Side-chain substitutions in a nanobody directed at a DUF1949 domain

The target is a DUF1949 domain-containing protein from Acetobacteraceae.

Target sequence, possibly a single domain of the protein: GGLVRAYGGTAAECLRTAPSRPLVPMCGLTFHCGFSEHALMRARLLAMDATIEAETFGADGVDLRITLPQAREEEARARITDITRGQAVIRVVEDPDPETH

Starting nanobody, numbered sequentially like the target: QVQLVESGGGLVQAGGSLRLSCAASGITFSRYDMAWYRQDPGKQRALVARITEFGTIQYDDSVKGRFTISRDNAKNTVHLQMNSLKPEDTAVYYCNAERFFLGLNYWGQGTQVTVSS

Structure prediction before any mutation:
């Protein structure tokens, strides 16, 4: 009867609101863009809730290292490709090194 | 096994030049940010120059215009051309390989650079 109702609501709400991270598989992407592309790049990636983990500024542009949900990887790649007119080489973070034993 | 082997250090008079080399094995070299650090006695290692996997270059302000970092992905090497050397440049220099997201960080054994006045 009603005894289950008294516990279930509170427990369900706590689990729904608990800060659990990450519940969604994440991916990391790294790439380089020119200074002229950088502001638009930041705006578009932040708008899709990508996290910019690092920016490395050099003489001719910026390396970006970002994270985002794996399900959105292809969308991010398309935006990066469009902004850089196909010039960016986009690398996934998790490529393994050769085994040496 | 990962190995970073530095060479090219030594004793040189002020105003002279040295070329440091670092040969890497056991890694997918093109995927690493490469760097040279220096260490003074009793201090933490300090960045001198970095060249990322995309070729983006950073220098410490004290070496800009005098030092040049470069990499050769076909030979798995990184170099530091050190010109206009000063006694203040005396230190042990370390090759470093880093992959940011993976937390991988490898170091060479270091090579001594000594600049006499």

All structures and binding effects described here are model predictions, and experiments might show something different.

The first candidate, R99Y+L102R in CDR3, is predicted to bind better than the starting design. Binder R99 hydrogen-bonds to the backbone of target V93 and D95, whereas the tyrosine bonds to the backbone of target E94 and lies against E94 and P96. At binder position 102, a leucine resting on target V93 becomes an arginine that only grazes D95. CDR1 also gains contact with target P96, although binder R31 loses its salt bridge to D95. A ring may suit the proline surface well, but the two substitutions cannot be credited separately. This candidate becomes the working design.

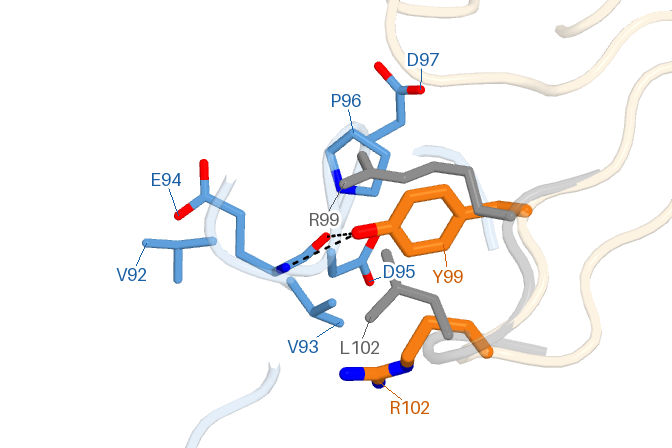
R99Y+L102R beside target V93 to D97, with old side chains in gray, new ones in orange and target residues in blue. In every panel, a dashed line is a polar contact in that particular model; the description keeps to bonds found in a majority of the models.

Q58Y+Y99N is computed to destabilize the complex. In CDR2, Q58 lies against target T56 and hydrogen-bonds to the backbone of target F57, while the tyrosine finds no lasting partner. Binder N99 still reaches target P96 but gives up E94. The pose shifts and the salt bridge from binder D33 to target R65 breaks, plausibly because two anchoring points loosen together. The working design is unchanged.

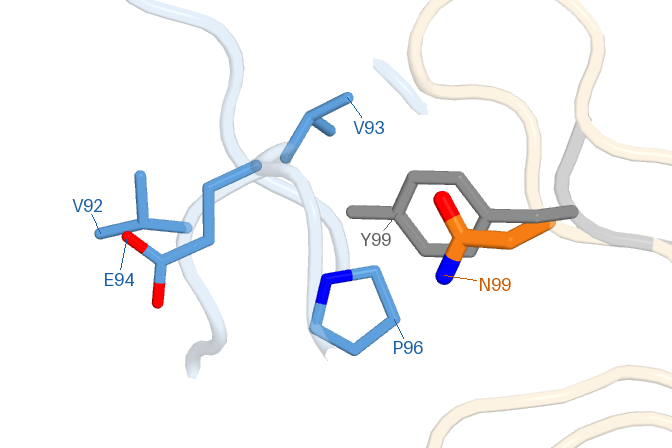
Y99N near target V93, E94 and P96.

Assessed against the target, E53Y+F101Q shows a large loss in predicted affinity and is set aside. No reliable pose emerges, so only the original contacts can be read. Binder E53, in CDR2, forms a salt bridge with target R91, and binder F101 covers target E53, R65 and V93. Removing a charge pair while making a hydrophobic contact polar could be costly on both counts.

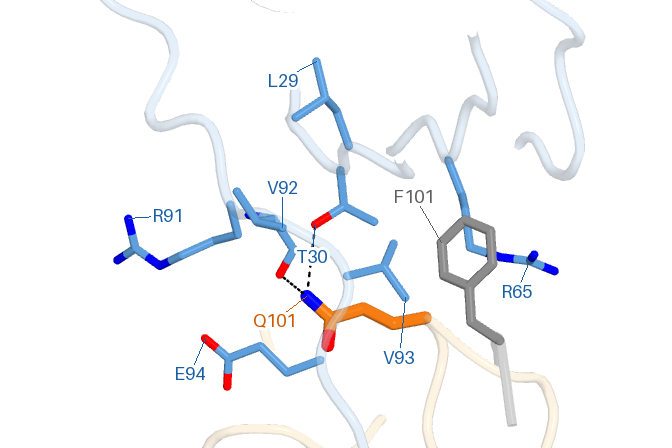
F101Q with target T30, R65, R91 and V93.

R31W+T56H, spanning CDR1 and CDR2, strongly disfavors binding in the model, which cannot settle on a placement. Binder R31 lies against target R91, despite their like charges, and bonds to the backbone of V92. Binder T56 hydrogen-bonds to target H32 and D63. Either new ring might be too bulky for its site, and neither is kept.

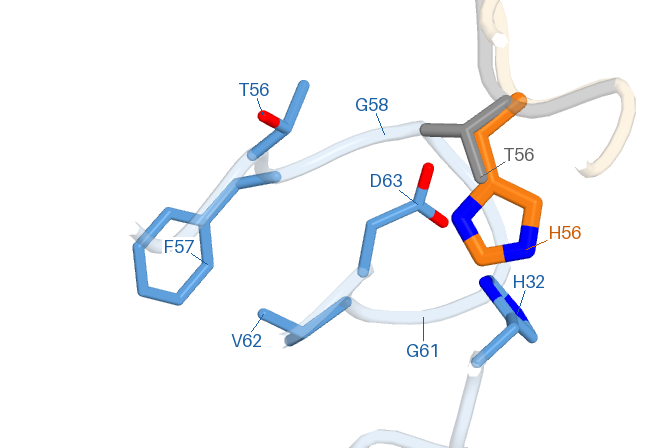
T56H, laid onto the earlier pose, near target H32, T56 and D63.

Checked in silico, Q58F+F101N looks like a major downgrade and is dropped. Binder F58 cannot reproduce the glutamine's side-chain hydrogen bond and turns up against target G2 and L3 instead. Binder N101 makes no persistent contact. This second polar replacement suggests that position 101 needs a hydrophobic side chain, although the change at 58 may contribute as much.

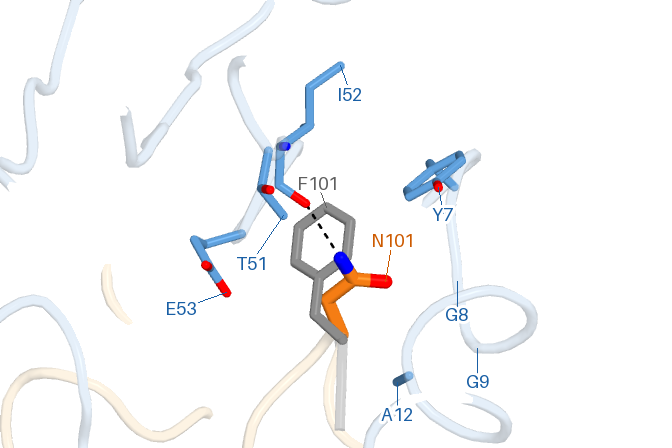
F101N, with the old binder laid onto the new pose, near target Y7, I52 and E53.

Predicted affinity goes up for F100I+F101L, which becomes the working design. Binder I100 keeps the phenylalanine's contacts with target A54 and R65 and adds R5. Binder L101 likewise retains target E53, R65 and V93 and adds G28. In CDR2, binder E53 gains hydrogen bonds to target T30 and R91, while a few contacts elsewhere lapse, including that of binder R31 with target P96. The smaller aliphatic pair may sit more closely on the target's strands while preserving hydrophobic cover.

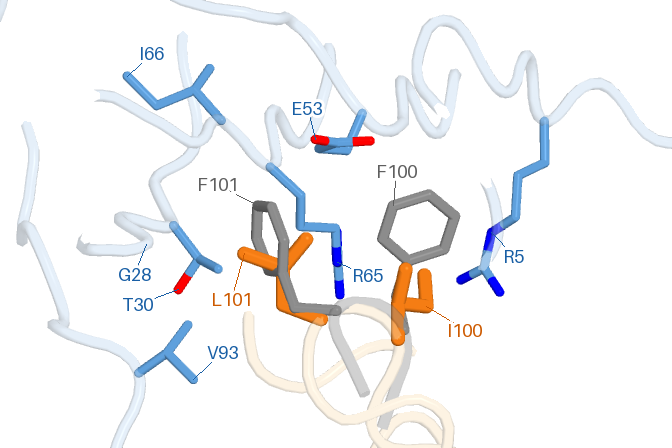
F100I+F101L, with the old binder laid onto the new pose, among target R5, G28, E53, R65 and V93.

For G26N+F54T, predicted binding is greatly weakened relative to the working design, and no dependable pose is found. Binder G26, in CDR1, has only a marginal contact with target D97. Binder F54, in CDR2, spreads across target T30, F31, H32, D63 and R91, a surface that threonine is probably too small to cover. The pair is not adopted.

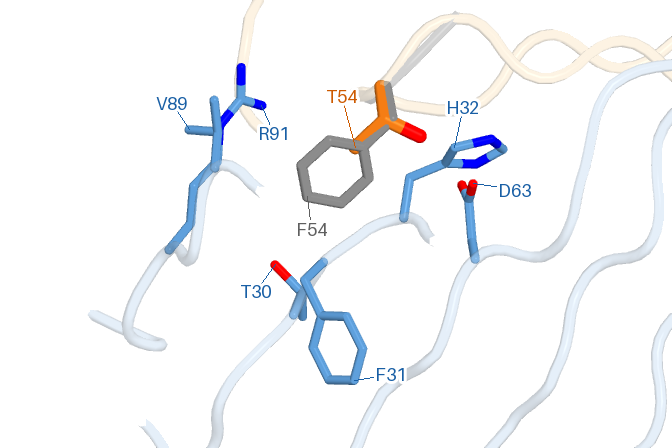
F54T, laid onto the earlier pose, facing target T30, F31, H32 and D63.

R31Y+Y59R stabilizes the modelled complex and is carried forward. Binder Y31 still lies against target R91, losing the backbone bond to V92 but also the close approach of two positive charges. An aromatic ring is a favorable neighbor for arginine, which offers a reasonable explanation. Binder Y99 now hydrogen-bonds to target R91 as well, while binder F54 loses touch with it. In CDR2, Y59 only brushes target L3 and R59 has no regular partner, so an indirect contribution remains possible.

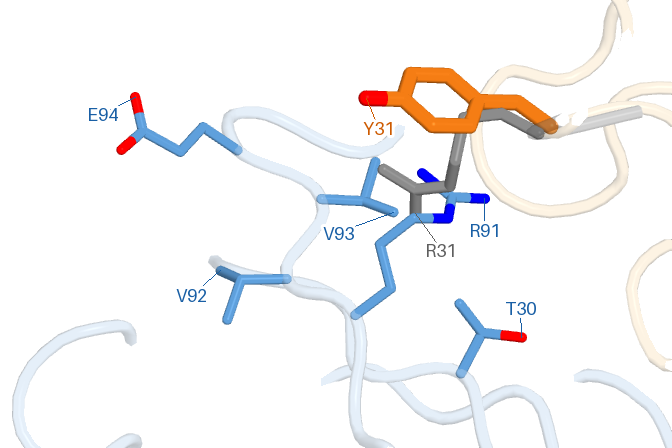
R31Y beside target T30, R91 and V92.

E98H+Y99F yields essentially no change in computed affinity, and the working design stands. Neither side chain at binder position 98 engages the target consistently. Binder F99 keeps the ring contact with target V93 but lacks the hydroxyl that bonds to R91. That bond appears dispensable here, though a new backbone hydrogen bond between binder G103 and target D97 may compensate.

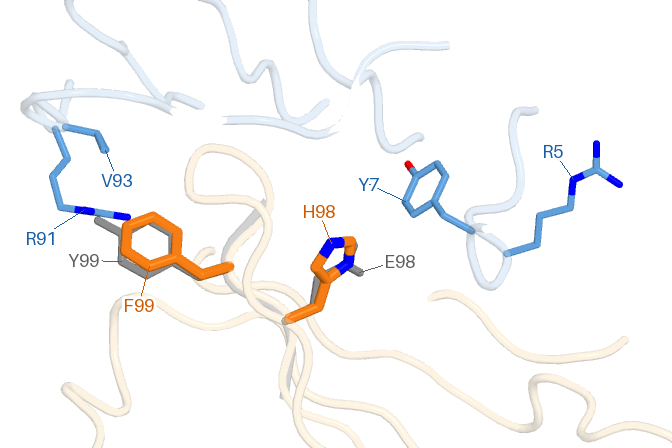
E98H+Y99F near target R5, Y7, R91 and V93.

Within CDR2, F54I+Q58V is predicted to disfavor binding heavily and is discarded. With the pose unresolved, the explanation rests on what is removed: the ring over target T30, F31, H32 and D63, and the amide bonded to the backbone of target F57. Isoleucine is hydrophobic but offers no flat face, and valine cannot form the side-chain hydrogen bond.

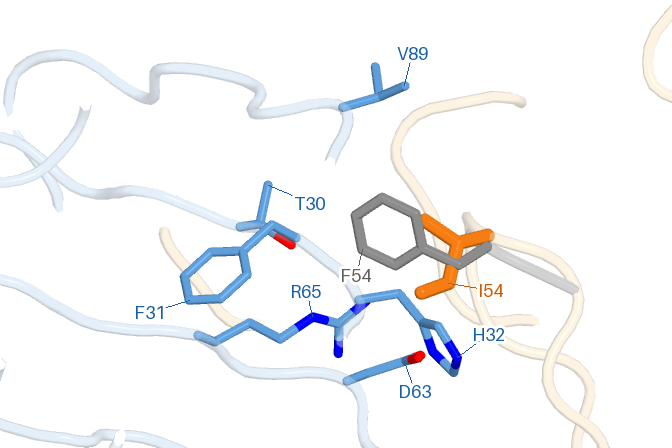
F54I, laid onto the earlier pose, against target T30, F31, H32 and D63.

F54N+Q58L also looks like a severe downgrade in silico, again without a credible placement. The same two binder sites are affected, with a small polar group replacing the ring and a hydrocarbon replacing the amide. Leucine is close to glutamine in size, so bulk alone at 58 does not rescue this pair, and it is not retained.

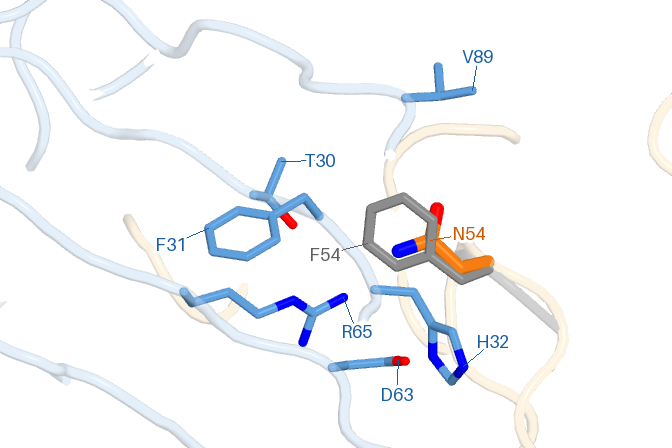
F54N, laid onto the earlier pose, near target T30, H32, D63 and R65.

With F54Y+T56Y, predicted affinity falls sharply and the binder's position becomes uncertain. Binder position 54 stays aromatic but gains a hydroxyl, while a large ring displaces the binder threonine that bonds to target H32 and D63. Crowding around these shared partners is a plausible cause. The working design remains as it is.

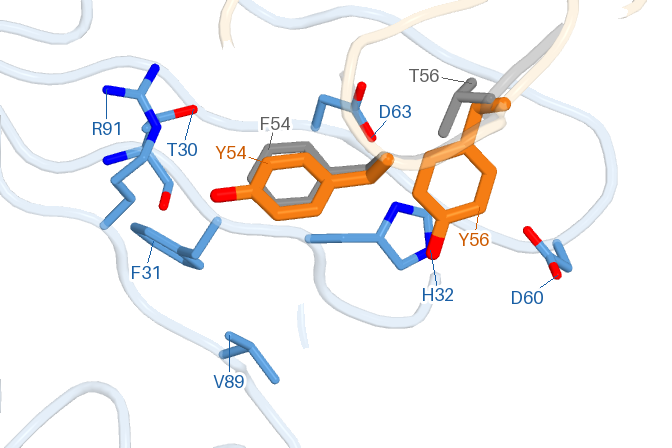
F54Y+T56Y, laid onto the earlier pose, around target F31, H32, D60 and D63.

The binding prediction for T56N+I57H, both in CDR2, is about unchanged relative to the working design. Binder N56 keeps a hydrogen bond to target D63, rests on H32 and G58, and bonds to the backbone from target A59 to G61. Where binder I57 scarcely reaches target G58, the histidine lies against A59 and forms a backbone hydrogen bond with it. Position 56 thus seems to accept another small polar residue, but the added contacts bring no evident benefit and the pair is not taken up.

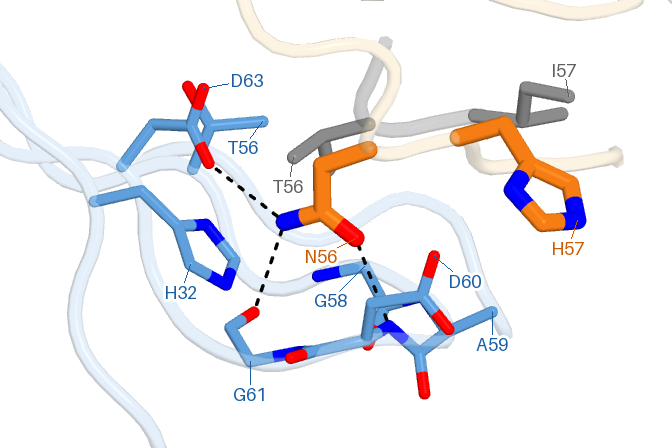
T56N+I57H alongside target H32, G58 to G61 and D63.

R50Q+E53L destabilizes the predicted complex and is rejected. By this stage binder E53 forms salt bridges with target R65 and R91 and a hydrogen bond with T30, whereas leucine merely leans on R91. Binder R50, also in CDR2, has no stable contact, and the glutamine just skims target T56. The pose moves and binder Y99 loses its bond to target R91. Leaving the arginines without this acidic partner is a likely cost, though position 50 may share in it.

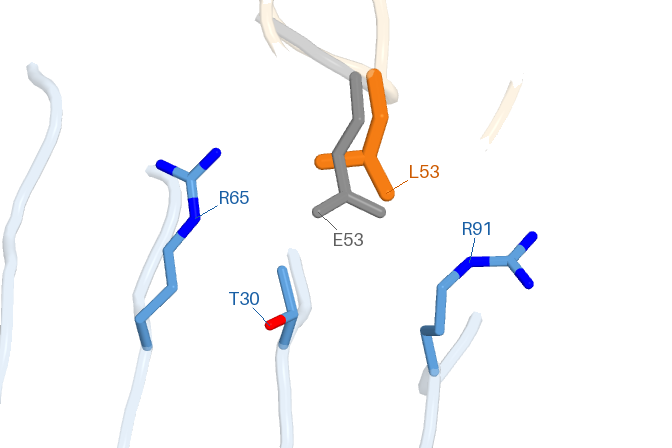
E53L near target T30, R65 and R91.

F54Y+Y99W registers a large loss in modelled affinity, produces no trustworthy pose and is left behind. Tryptophan enlarges the binder ring that rests on target V93 and removes the hydroxyl bonded to R91. Tyrosine at binder position 54 has now fared badly with two different partners, which suggests, without isolating the effect, that the surface at target T30 to H32 accommodates the extra hydroxyl poorly.

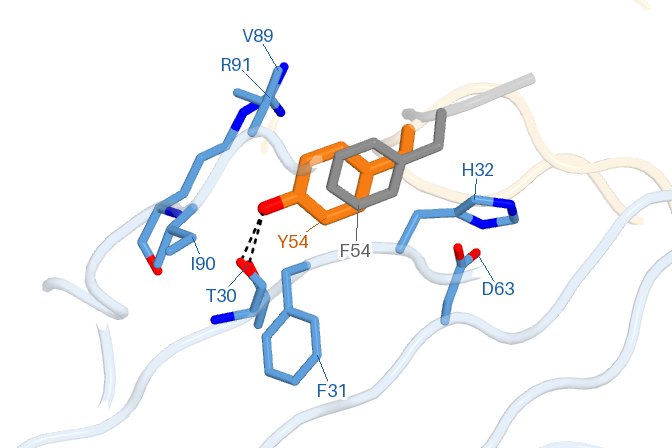
F54Y facing target T30, F31, H32, D63 and V89.

Y31W+F54A is expected to disfavor binding strongly, and the model again fails to place the binder with confidence. Alanine removes the whole ring from target T30, F31, H32 and D63, while tryptophan puts a larger one where binder Y31 meets target R91. The lost cover at 54 could be explanation enough, so little is learned about position 31. Neither substitution is kept.

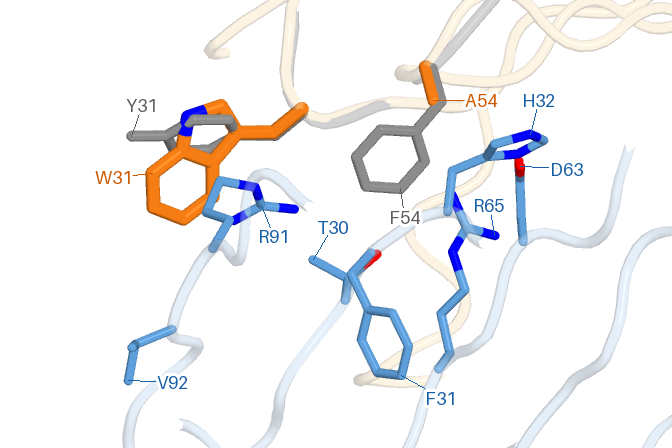
Y31W+F54A, laid onto the earlier pose, near target T30, H32, D63 and R91.

The computed complex makes Y31S+Q58V look like a steep downgrade. Binder S31 hardly reaches target R91, and binder V58 retains only faint contact with target T56 and F57, without the hydrogen bond. The pose shifts and binder Y99 no longer bonds to target R91. Both side chains are probably too short to hold their partners, and the working design is retained.

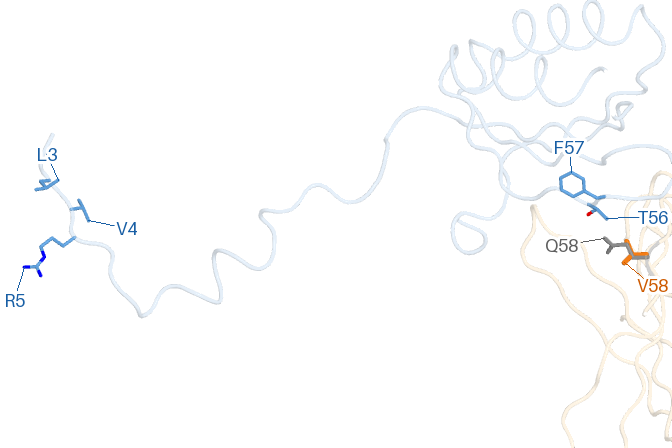
Q58V near target L3, T56 and F57.

Predicted affinity drops far below that of the working design for R50S+R59H, which is not adopted. Neither binder position has a sustained target contact before or after, so direct contacts do not explain the result. The pose nevertheless changes: binder I100 leaves target R65 and H101, and binder L101 loses its backbone hydrogen bond to target D97. The arginines may support loop shape or overall charge balance.

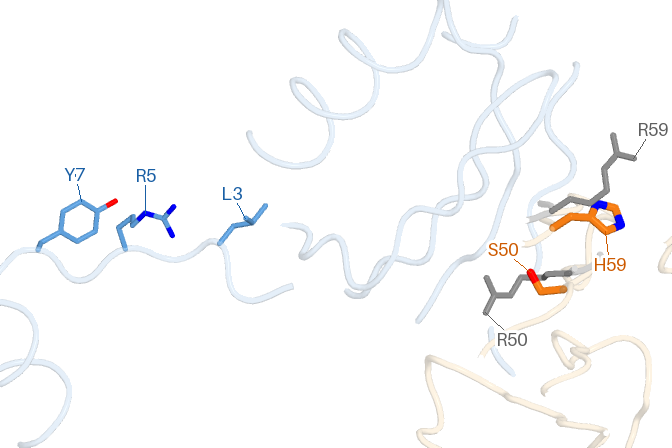
R50S+R59H with target L3, R5 and Y7.

For Y31W+L101F, binding is predicted to be much weaker than for the working design, which stays in place. Binder W31 keeps target R91 and adds E94. Binder F101 retains target R65 and V93 and reaches T30 and T67, but loses G28, E53 and the backbone bond to D97. Binder E53 also loses its bond to target T30, and a new salt bridge from binder R102 to target D95 does not make up the difference. The larger rings may disturb the fit, although phenylalanine at 101 is tolerated in the earlier designs.

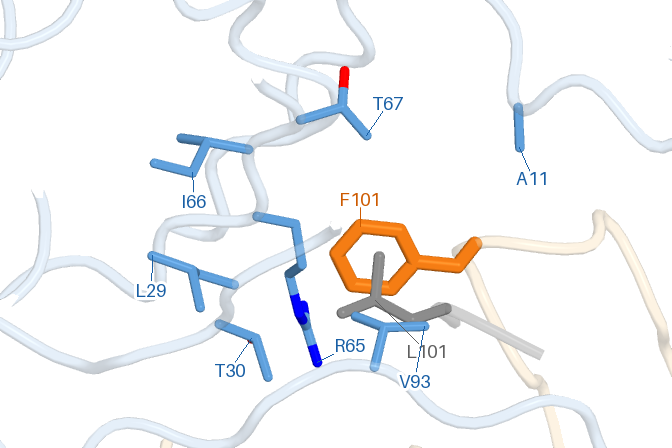
L101F among target T30, R65, T67 and V93.

The best design overall is the eighth candidate, which carries R31Y+Y59R+R99Y+F100I+F101L+L102R. It is predicted to bind far better than the starting nanobody, and its interface is modelled with confidence.

Final sequence: QVQLVESGGGLVQAGGSLRLSCAASGITFSYYDMAWYRQDPGKQRALVARITEFGTIQRDDSVKGRFTISRDNAKNTVHLQMNSLKPEDTAVYYCNAEYILRGLNYWGQGTQVTVSS

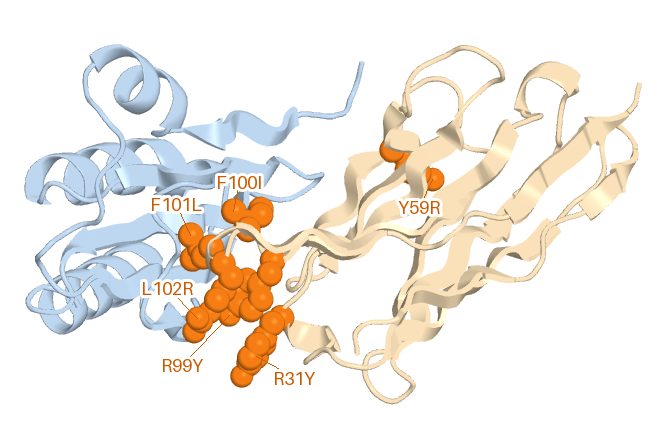
The whole final complex, with the target in pale blue, the binder in pale orange and side chains that differ from the start as orange spheres.

Because every candidate changes two residues, the preferences at individual positions are inferences. The predictions favor a CDR2 that matches the target's strands closely, with phenylalanine at binder position 54 over target T30 to H32, a small polar residue at 56 bonding to target D63, and glutamine at 58 reaching the backbone of target F57. They also favor acids at binder positions 33 and 53 opposite target R65 and, for 53, R91, with tyrosine at binder position 31 against that same R91. In CDR3, they favor tyrosine or phenylalanine at 99 on target V93, and aliphatic residues at 100 and 101 over target A54, R65 and V93. Binder R102 accompanies an improvement and ends up against target V93 and the backbone of E94.

The predictions argue against every replacement tried for binder F54 or Q58, rings at 56, polar amides at 101, tryptophan or serine at 31, and loss of the acid at 53. They also favor leaving binder R50 and R59 in place, even though neither holds the target directly.